This thread is about the STN1 subunit of the CST complex from a seed plant, a protein that helps maintain chromosome ends. The sequence may cover only one domain of it.

Target: MGPPLHLVHIKILAADLLSLTVLQTSRPSFLRRGRTVTRAELVGIVVSRDRREKFLRFLIDDGTGCVPCVLWLNHQYLNANVSSELSASDPNAEMALKMSEEVCLGTLLRVRGKIVMYRGAIQIAVRDVVLEKDPNVEVLHWLQCVRLAKECYDLPPPSAPGAT

The site has two sides. One is helical and runs from Pro135 to Lys150, with Val139, Trp142, Leu143 and Val146 offering greasy surface and Glu138 and Lys150 offering charge. The other is made of strands and loops, including Val47, Asp61, Gly63, Leu105 and Gly106.

The binder is a 78-residue helical minibinder. Its helix 1 faces the target's helical side, and its helix 2 lies mostly along the strands and loops while also reaching Glu138 and Trp142.

Starting binder: MKGFDKLSPFAKERVNTIVAQAKILIKEADVSEEEGKKFVTRKARYLYKFGQISKEEYEIILEIGFEVVKEVIAKRNQ

This is the structural model for those sequences.
């Protein structure tokens, strides 16, 4: 018995992530076969990267699709010419910069983060990045994605009329 | 055997991964032969684009992958 799906990073193929249903509310919600999903885990190759002052944007391609990922770098305190009253470096900024160094073209990367909508497109707001050196991890991830889809998303959605 | 022995150890590992993934797509996601071949091509193209395999290795991986796609599709239709 695992935790509820909306509380964990669901393992999902890029094609399935990009085809999620988006509810048009004041705060976008994402549904897979009627079930709410909020966090995703992807494994794929970095096929582009673009470093900006405030964030690193990159694309992950697992062969089924290309997912935009955004890693916030927390440079606002340092780049705005606003007085930084912090006497020590921001630990979140240090972690974000360290993760940004792991994002290299052509490498296999595991990305976890929140599913968000930006300018009409689904993307990942990155929380964690891990360089994967073992190609067997990629195949295992795919098997887990298929298993999760079959066990958790092939059932009728929770909002079916019979749910009362 | 279709050129597999000519592949570097890295390329051998990558084609085995690509083939495993293509089988999953065909068996579990019910993709067509054309879609399976597109997947193989997409994965191999990135390996070549980022300089991880030679052009000869790229062509060998395509041949191996396409043959496996055809075999798995044929088996699915039995």

Every structure here, and every gain, loss or tie, was computed; nothing was measured at the bench. Each variant was compared with the baseline, meaning the best design up to that point.

The first variant put leucine in place of Glu28 and histidine in place of Arg42. In the baseline, Glu28 sat against the target's Val146 and formed a salt bridge with its Lys150, while Arg42 paired with Asp61 and lay over Gly63. The variant was predicted to bind worse, so the baseline stayed. The pose shifted: Leu28 met the target's Leu143, and His42 touched Asp61, Asp62 and Gly63, with hydrogen bonds to Glu138 and the backbone of Gly63. Losing both salt bridges probably hurt.

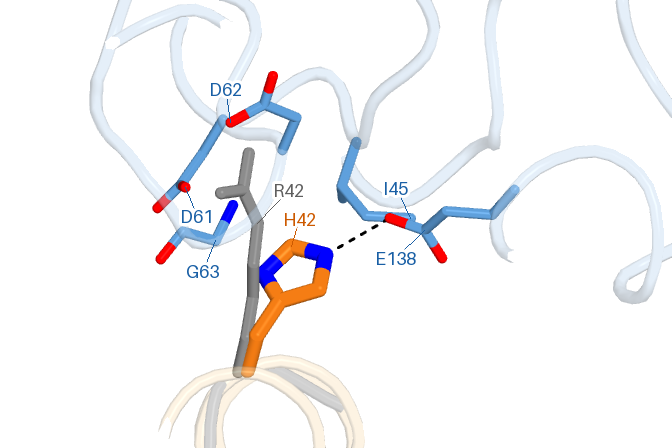
Histidine in place of Arg42, with the old side chain in gray, the new one in orange and target residues including Asp61, Gly63 and Glu138 in blue; the old binder is laid onto the new pose. Dashes in these pictures mark polar contacts in a single prediction; the text follows the consensus of the predictions, so the two can differ.

Next came lysine in place of Glu13, glycine in place of Ala20 and lysine in place of Phe39. The old residues touched the target's Pro135, Val139, and Gly63 with Trp142, respectively. This variant was predicted to bind far worse, and no reliable pose emerged from which to read new contacts. A charged lysine was probably a poor stand-in for phenylalanine beside Trp142, though the three substitutions can't be separated.

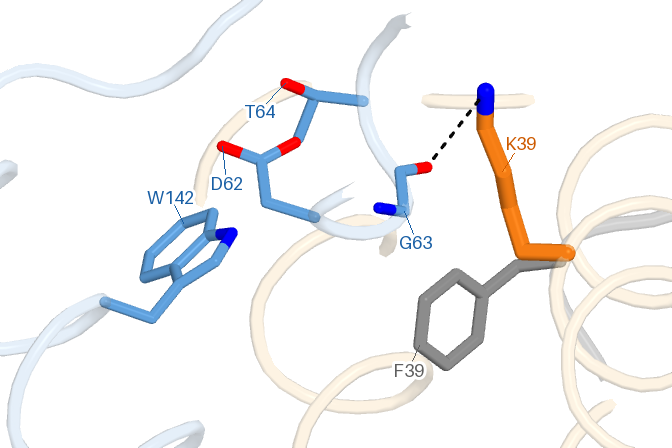
Lysine in place of Phe39, with the target's Asp62, Gly63, Thr64 and Trp142.

Another variant combined arginine in place of Gln21, phenylalanine in place of Leu25 and leucine in place of Arg42. Gln21 had hydrogen-bonded to the target's Glu138 and touched Trp142, Leu25 also rested on Trp142, and Arg42 paired with Asp61. It underperformed the baseline in silico by a wide margin, again without a trustworthy pose. Leucine can't replace arginine's charge opposite Asp61, which may be part of the reason.

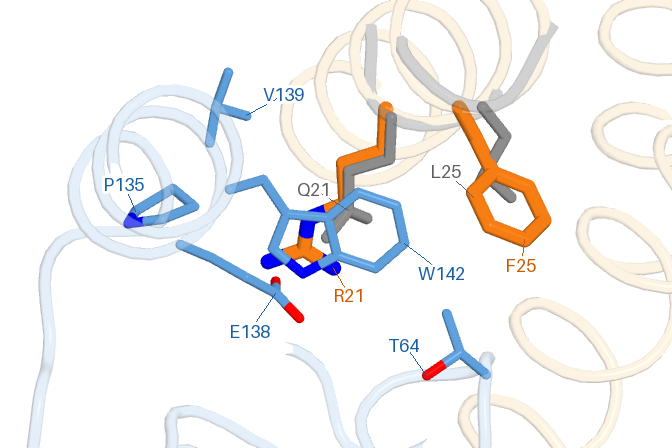
Arginine in place of Gln21 and phenylalanine in place of Leu25, near the target's Glu138, Val139 and Trp142, with the variant laid onto the earlier design's pose.

Then isoleucine in place of Thr17, tyrosine in place of Phe39 and glutamine in place of Arg42 were tried together. Thr17 had touched the target's Val139; Phe39 and Arg42 had the roles already described. Predicted binding fell sharply, and the modelled pose was too uncertain to interpret. Glutamine is polar but uncharged, so the lost pairing with Asp61 is one plausible contributor.

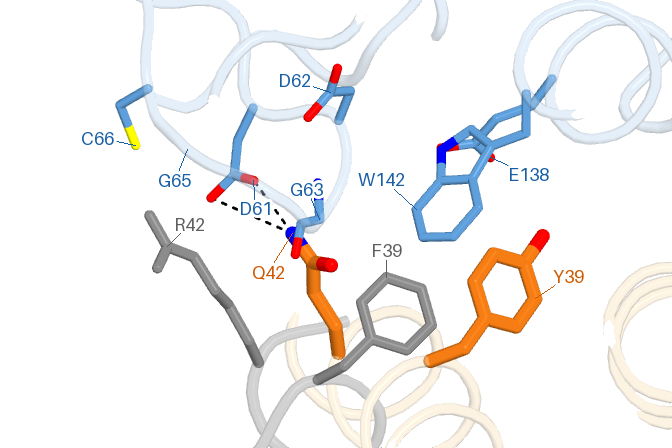
Glutamine in place of Arg42 and tyrosine in place of Phe39, with target residues including Asp61, Gly63, Glu138 and Trp142.

The following variant carried isoleucine in place of Thr17, serine in place of Arg42 and leucine in place of Phe50. Phe50 had been lying against the target's Val47, Leu105 and Gly106. The baseline held, since this combination was predicted to bind far worse, with no dependable pose. Serine is short and neutral, so it too would give up the charge facing Asp61, but the blame can't be divided.

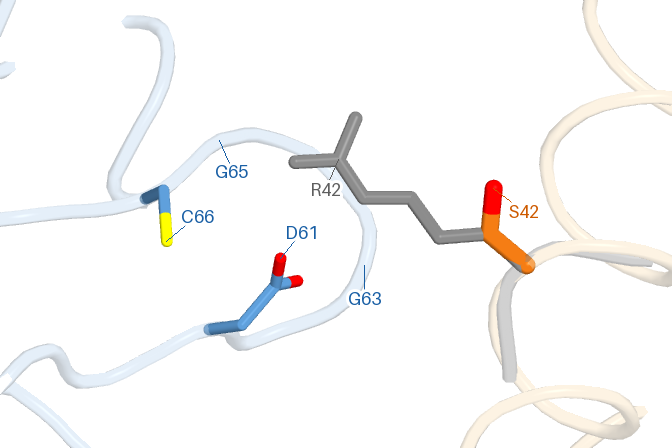
Serine in place of Arg42, near the target's Asp61, Gly63, Gly65 and Cys66, with the variant laid onto the earlier design's pose.

Methionine in place of Ala20 was paired with lysine in place of Arg42. Ala20 touched the target's Val139, and Arg42 held its salt bridge to Asp61. This variant outperformed the baseline in silico, and both substitutions were carried forward. Met20 still met Val139, and Lys42 kept the salt bridge while resting on Asp61 and Gly63. The retained positive charge, and a larger greasy side chain on Val139, both seem to suit the site, but which mattered more is unknown.

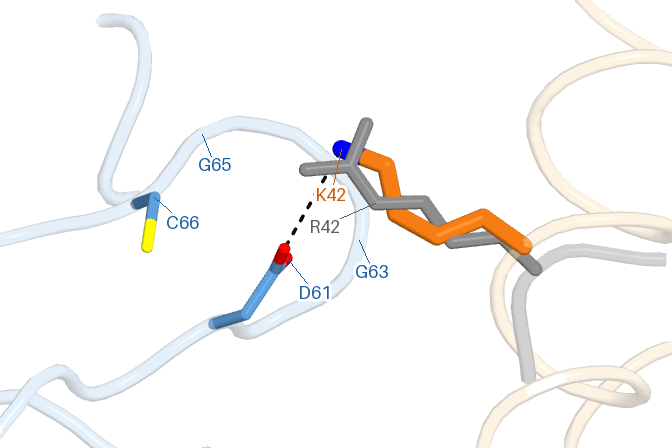
Lysine in place of Arg42, with the target's Asp61, Gly63, Gly65 and Cys66.

A single substitution followed: lysine in place of Phe10, on helix 1. Phe10 made no steady contact with the target. The variant was predicted to bind better and became the new baseline. Lys10 made no steady contact either, so the interface doesn't explain the gain. A charged residue may simply be more at ease than an aromatic one where there is no target surface to cover.

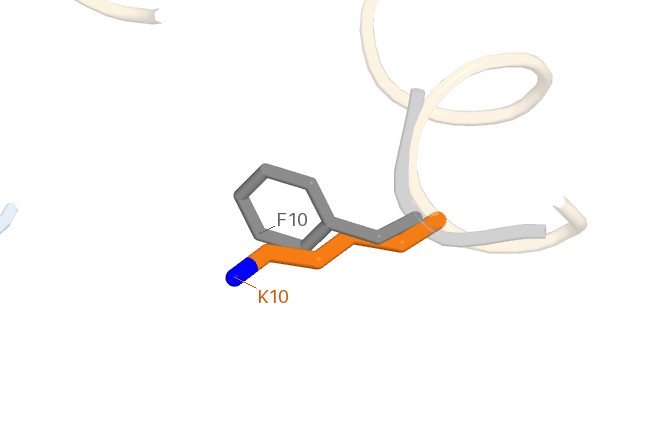
Lysine in place of Phe10, where no target residue is close enough to be drawn.

Tryptophan in place of Glu13, tyrosine in place of Leu25 and aspartate in place of Glu28 came next. Glu13 touched the target's Pro135 but sat near the like-charged Asp134; Leu25 rested on Trp142, and Glu28 paired with Lys150. The variant was predicted to bind worse and was dropped. Yet Trp13 touched Asp134 and Pro135, Tyr25 reached Leu13, Thr64 and Trp142, and Asp28 kept the salt bridge. The contacts don't account for the loss.

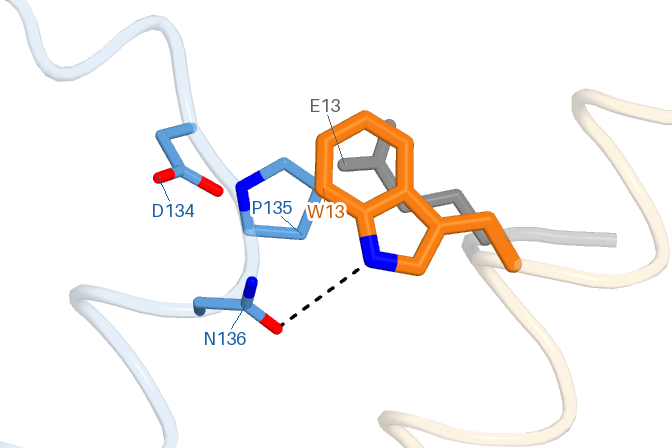
Tryptophan in place of Glu13, with the target's Asp134, Pro135 and Asn136.

Another triple placed tyrosine at Gln21, tryptophan at Phe39 and alanine at Lys42. In the baseline these residues met the target's Glu138 and Trp142, Gly63 and Trp142, and Asp61 and Gly63. In silico, it underperformed badly, and its pose could not be relied on. Alanine removes the charge that answered Asp61, a likely cost, though the two bulky aromatics could also be responsible.

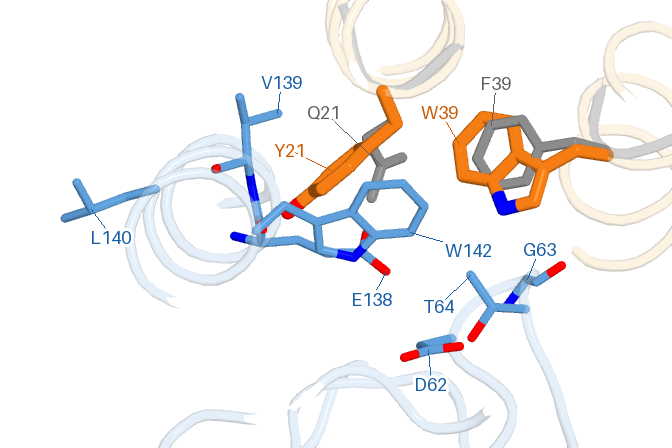
Tyrosine in place of Gln21 and tryptophan in place of Phe39, near target residues including Gly63, Glu138 and Trp142, with the variant laid onto the earlier design's pose.

Position 42 was then tested alone, with tyrosine in place of Lys42 and its salt bridge to Asp61. Predicted binding was about level with the baseline, which was kept. The pose shifted, and Tyr42 touched the target's Ile45, Asp61, Asp62 and Gly63, with hydrogen bonds to Glu138 and the backbone of Asp61. Those broader contacts may have offset the lost charge pairing and the lost touches of Glu13 on Pro135 and Thr17 on Val139.

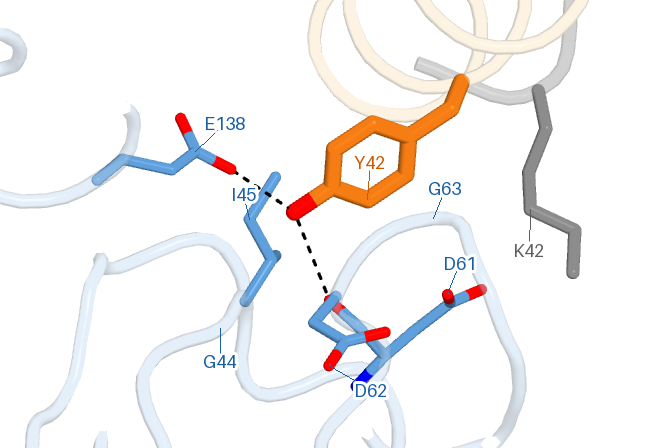
Tyrosine in place of Lys42, with target residues including Ile45, Asp61, Gly63 and Glu138.

Methionine in place of Phe50 was also tried alone. Phe50 lay among the target's Ile45, Val47, Leu105 and Gly106. This variant was predicted to bind far worse, with no reliable pose. Methionine is greasy too, so hydrophobicity alone was apparently not enough; the flat aromatic ring may matter.

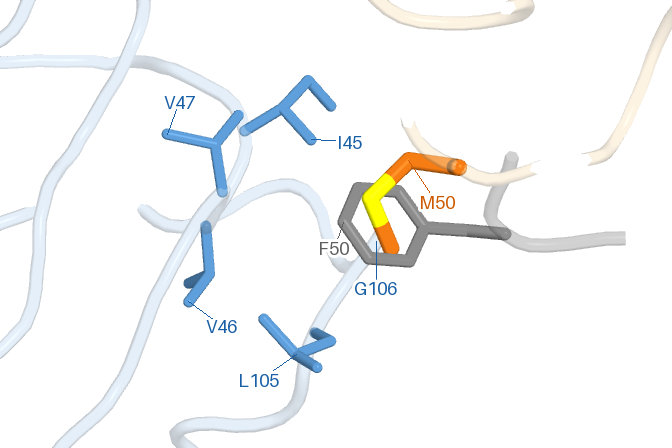
Methionine in place of Phe50, with the target's Ile45, Val46, Val47, Leu105 and Gly106.

Valine in place of Leu25 trimmed a side chain resting on the target's Trp142. The result was a large predicted loss. Val25 still touched Trp142, so the listed contact doesn't explain the drop; the smaller side chain probably covers less of the tryptophan.

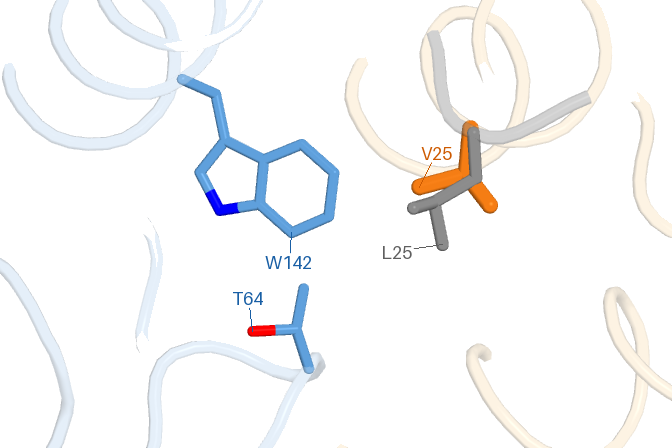
Valine in place of Leu25, with the target's Thr64 and Trp142.

The next variant had tyrosine in place of Arg14, histidine in place of Phe39 and histidine in place of Tyr46. Arg14 touched the target's Pro135, Phe39 touched Gly63 and Trp142, and Tyr46 lay on Val47 and hydrogen-bonded to Asp61. It was predicted to bind far worse. All three new residues kept their neighbors, but His46 lost the hydrogen bond to Asp61, and Gln21 lost its contact with Glu138. The missing bonds may have contributed.

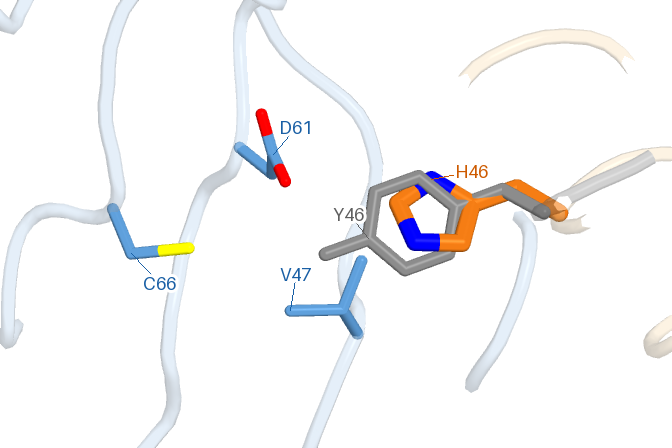
Histidine in place of Tyr46, with the target's Val47, Asp61 and Cys66.

Threonine in place of Glu28, alanine in place of Phe39 and glutamate in place of Lys43 formed another set. Glu28 paired with the target's Lys150, Phe39 covered Gly63 and Trp142, and Lys43 paired with Glu138. The set fell far short of the baseline in silico, without a settled pose. Glutamate at 43 would put like charges together at Glu138, a probable penalty among several.

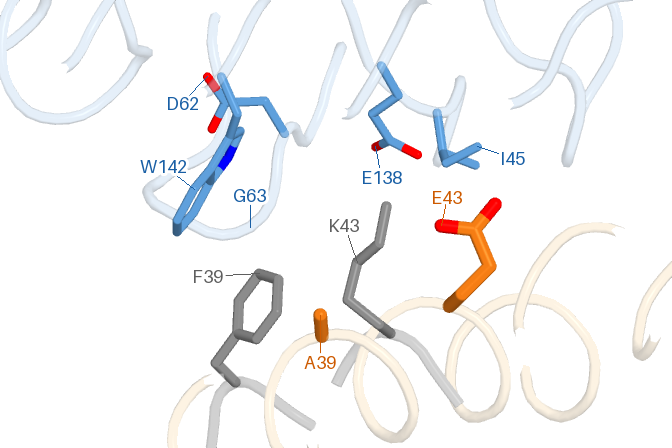
Glutamate in place of Lys43 and alanine in place of Phe39, with target residues including Gly63, Glu138 and Trp142.

Glycine in place of Tyr46 stood alone. Tyr46 had touched the target's Val47 and Asp61 and hydrogen-bonded to the latter. Predicted binding dropped steeply and the pose was unreliable. Glycine has no side chain to do either job, which is the likely reason.

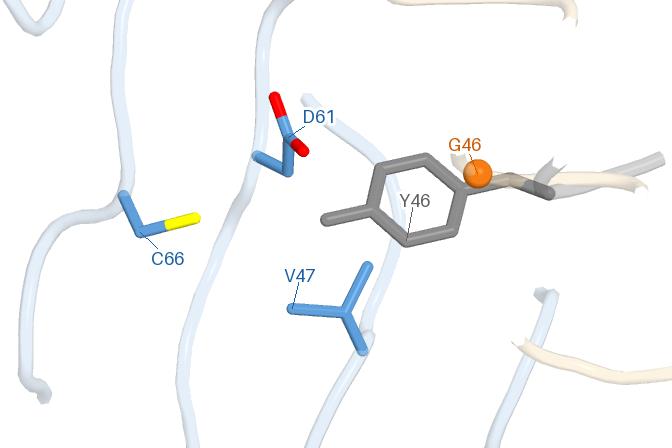
Glycine in place of Tyr46, with the target's Val47, Asp61 and Cys66.

Valine in place of Thr17, leucine in place of Ala29 and leucine in place of Phe39 were combined next. Thr17 touched the target's Pro135 and Val139, Ala29 had no steady contact, and Phe39 lay on Gly63 and Trp142. The variant outperformed the baseline in silico, and all three substitutions were kept. Val17 and Leu39 held the same neighbors, while Leu29 only grazed Leu13 and Val146. Greasier side chains at 17 and 29 may suit this surface, but the gain belongs to the set.

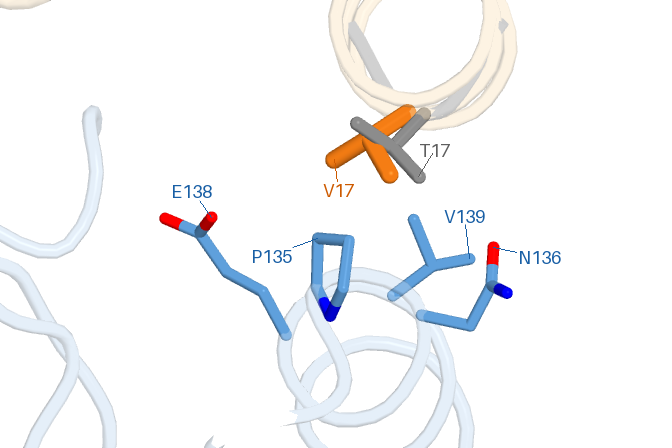
Valine in place of Thr17, with the target's Pro135, Asn136, Glu138 and Val139.

Isoleucine in place of Phe50 returned to the residue resting on the target's Val47, Leu105 and Gly106. It was predicted to bind far worse, so the baseline stood. Ile50 kept only Val47, and its smaller, non-aromatic side chain probably could not cover the rest.

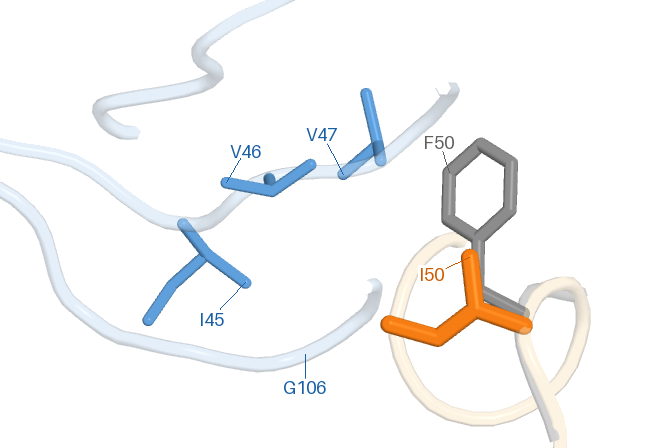
Isoleucine in place of Phe50, with the target's Ile45, Val46, Val47 and Gly106, and the old binder laid onto the new pose.

The overall best was therefore the design with Lys10, Val17, Met20, Leu29, Leu39 and Lys42, predicted to bind far better than the starting binder.

Final binder: MKGFDKLSPKAKERVNVIVMQAKILIKELDVSEEEGKKLVTKKARYLYKFGQISKEEYEIILEIGFEVVKEVIAKRNQ

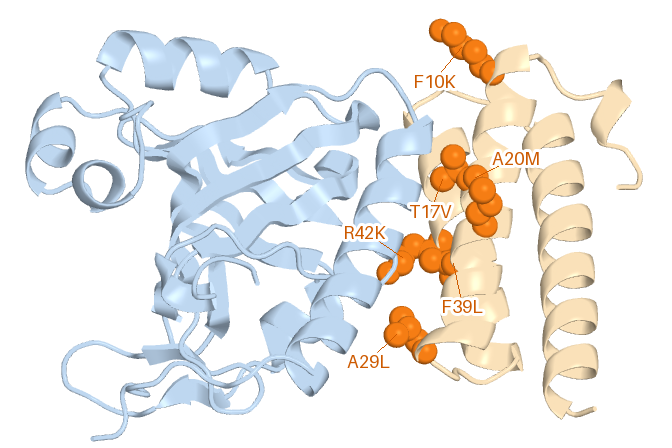
The whole final complex, with the target in pale blue, the binder in pale orange and the side chains that differ from the start as orange spheres.

So what does this target want from a binder? The clearest answers come from single substitutions. The predictions favor phenylalanine at 50, against the target's Val47, Leu105 and Gly106; methionine and isoleucine both failed there. They favor leucine over valine at 25, on Trp142, and tyrosine over glycine at 46, where it serves Val47 and Asp61. At 42, they favor a positive charge facing Asp61, with tyrosine a computed near-equal; histidine, leucine, glutamine, serine and alanine appeared only in losing combinations.

The rest is less certain, because edits came together. Valine at 17 and methionine at 20 look suitable beside Val139, although isoleucine at 17 was in two losing sets. Leucine at 39 looks suitable over Gly63 and Trp142, whereas lysine, tyrosine, tryptophan, histidine and alanine there all came in losing sets. Keeping Glu28 opposite Lys150 and Lys43 opposite Glu138 seems sensible. Away from the contact surface, lysine was preferred to phenylalanine at 10. What the predictions advise against is shrinking the side chains at 25, 46 and 50, and, more tentatively, reversing the charge at 43.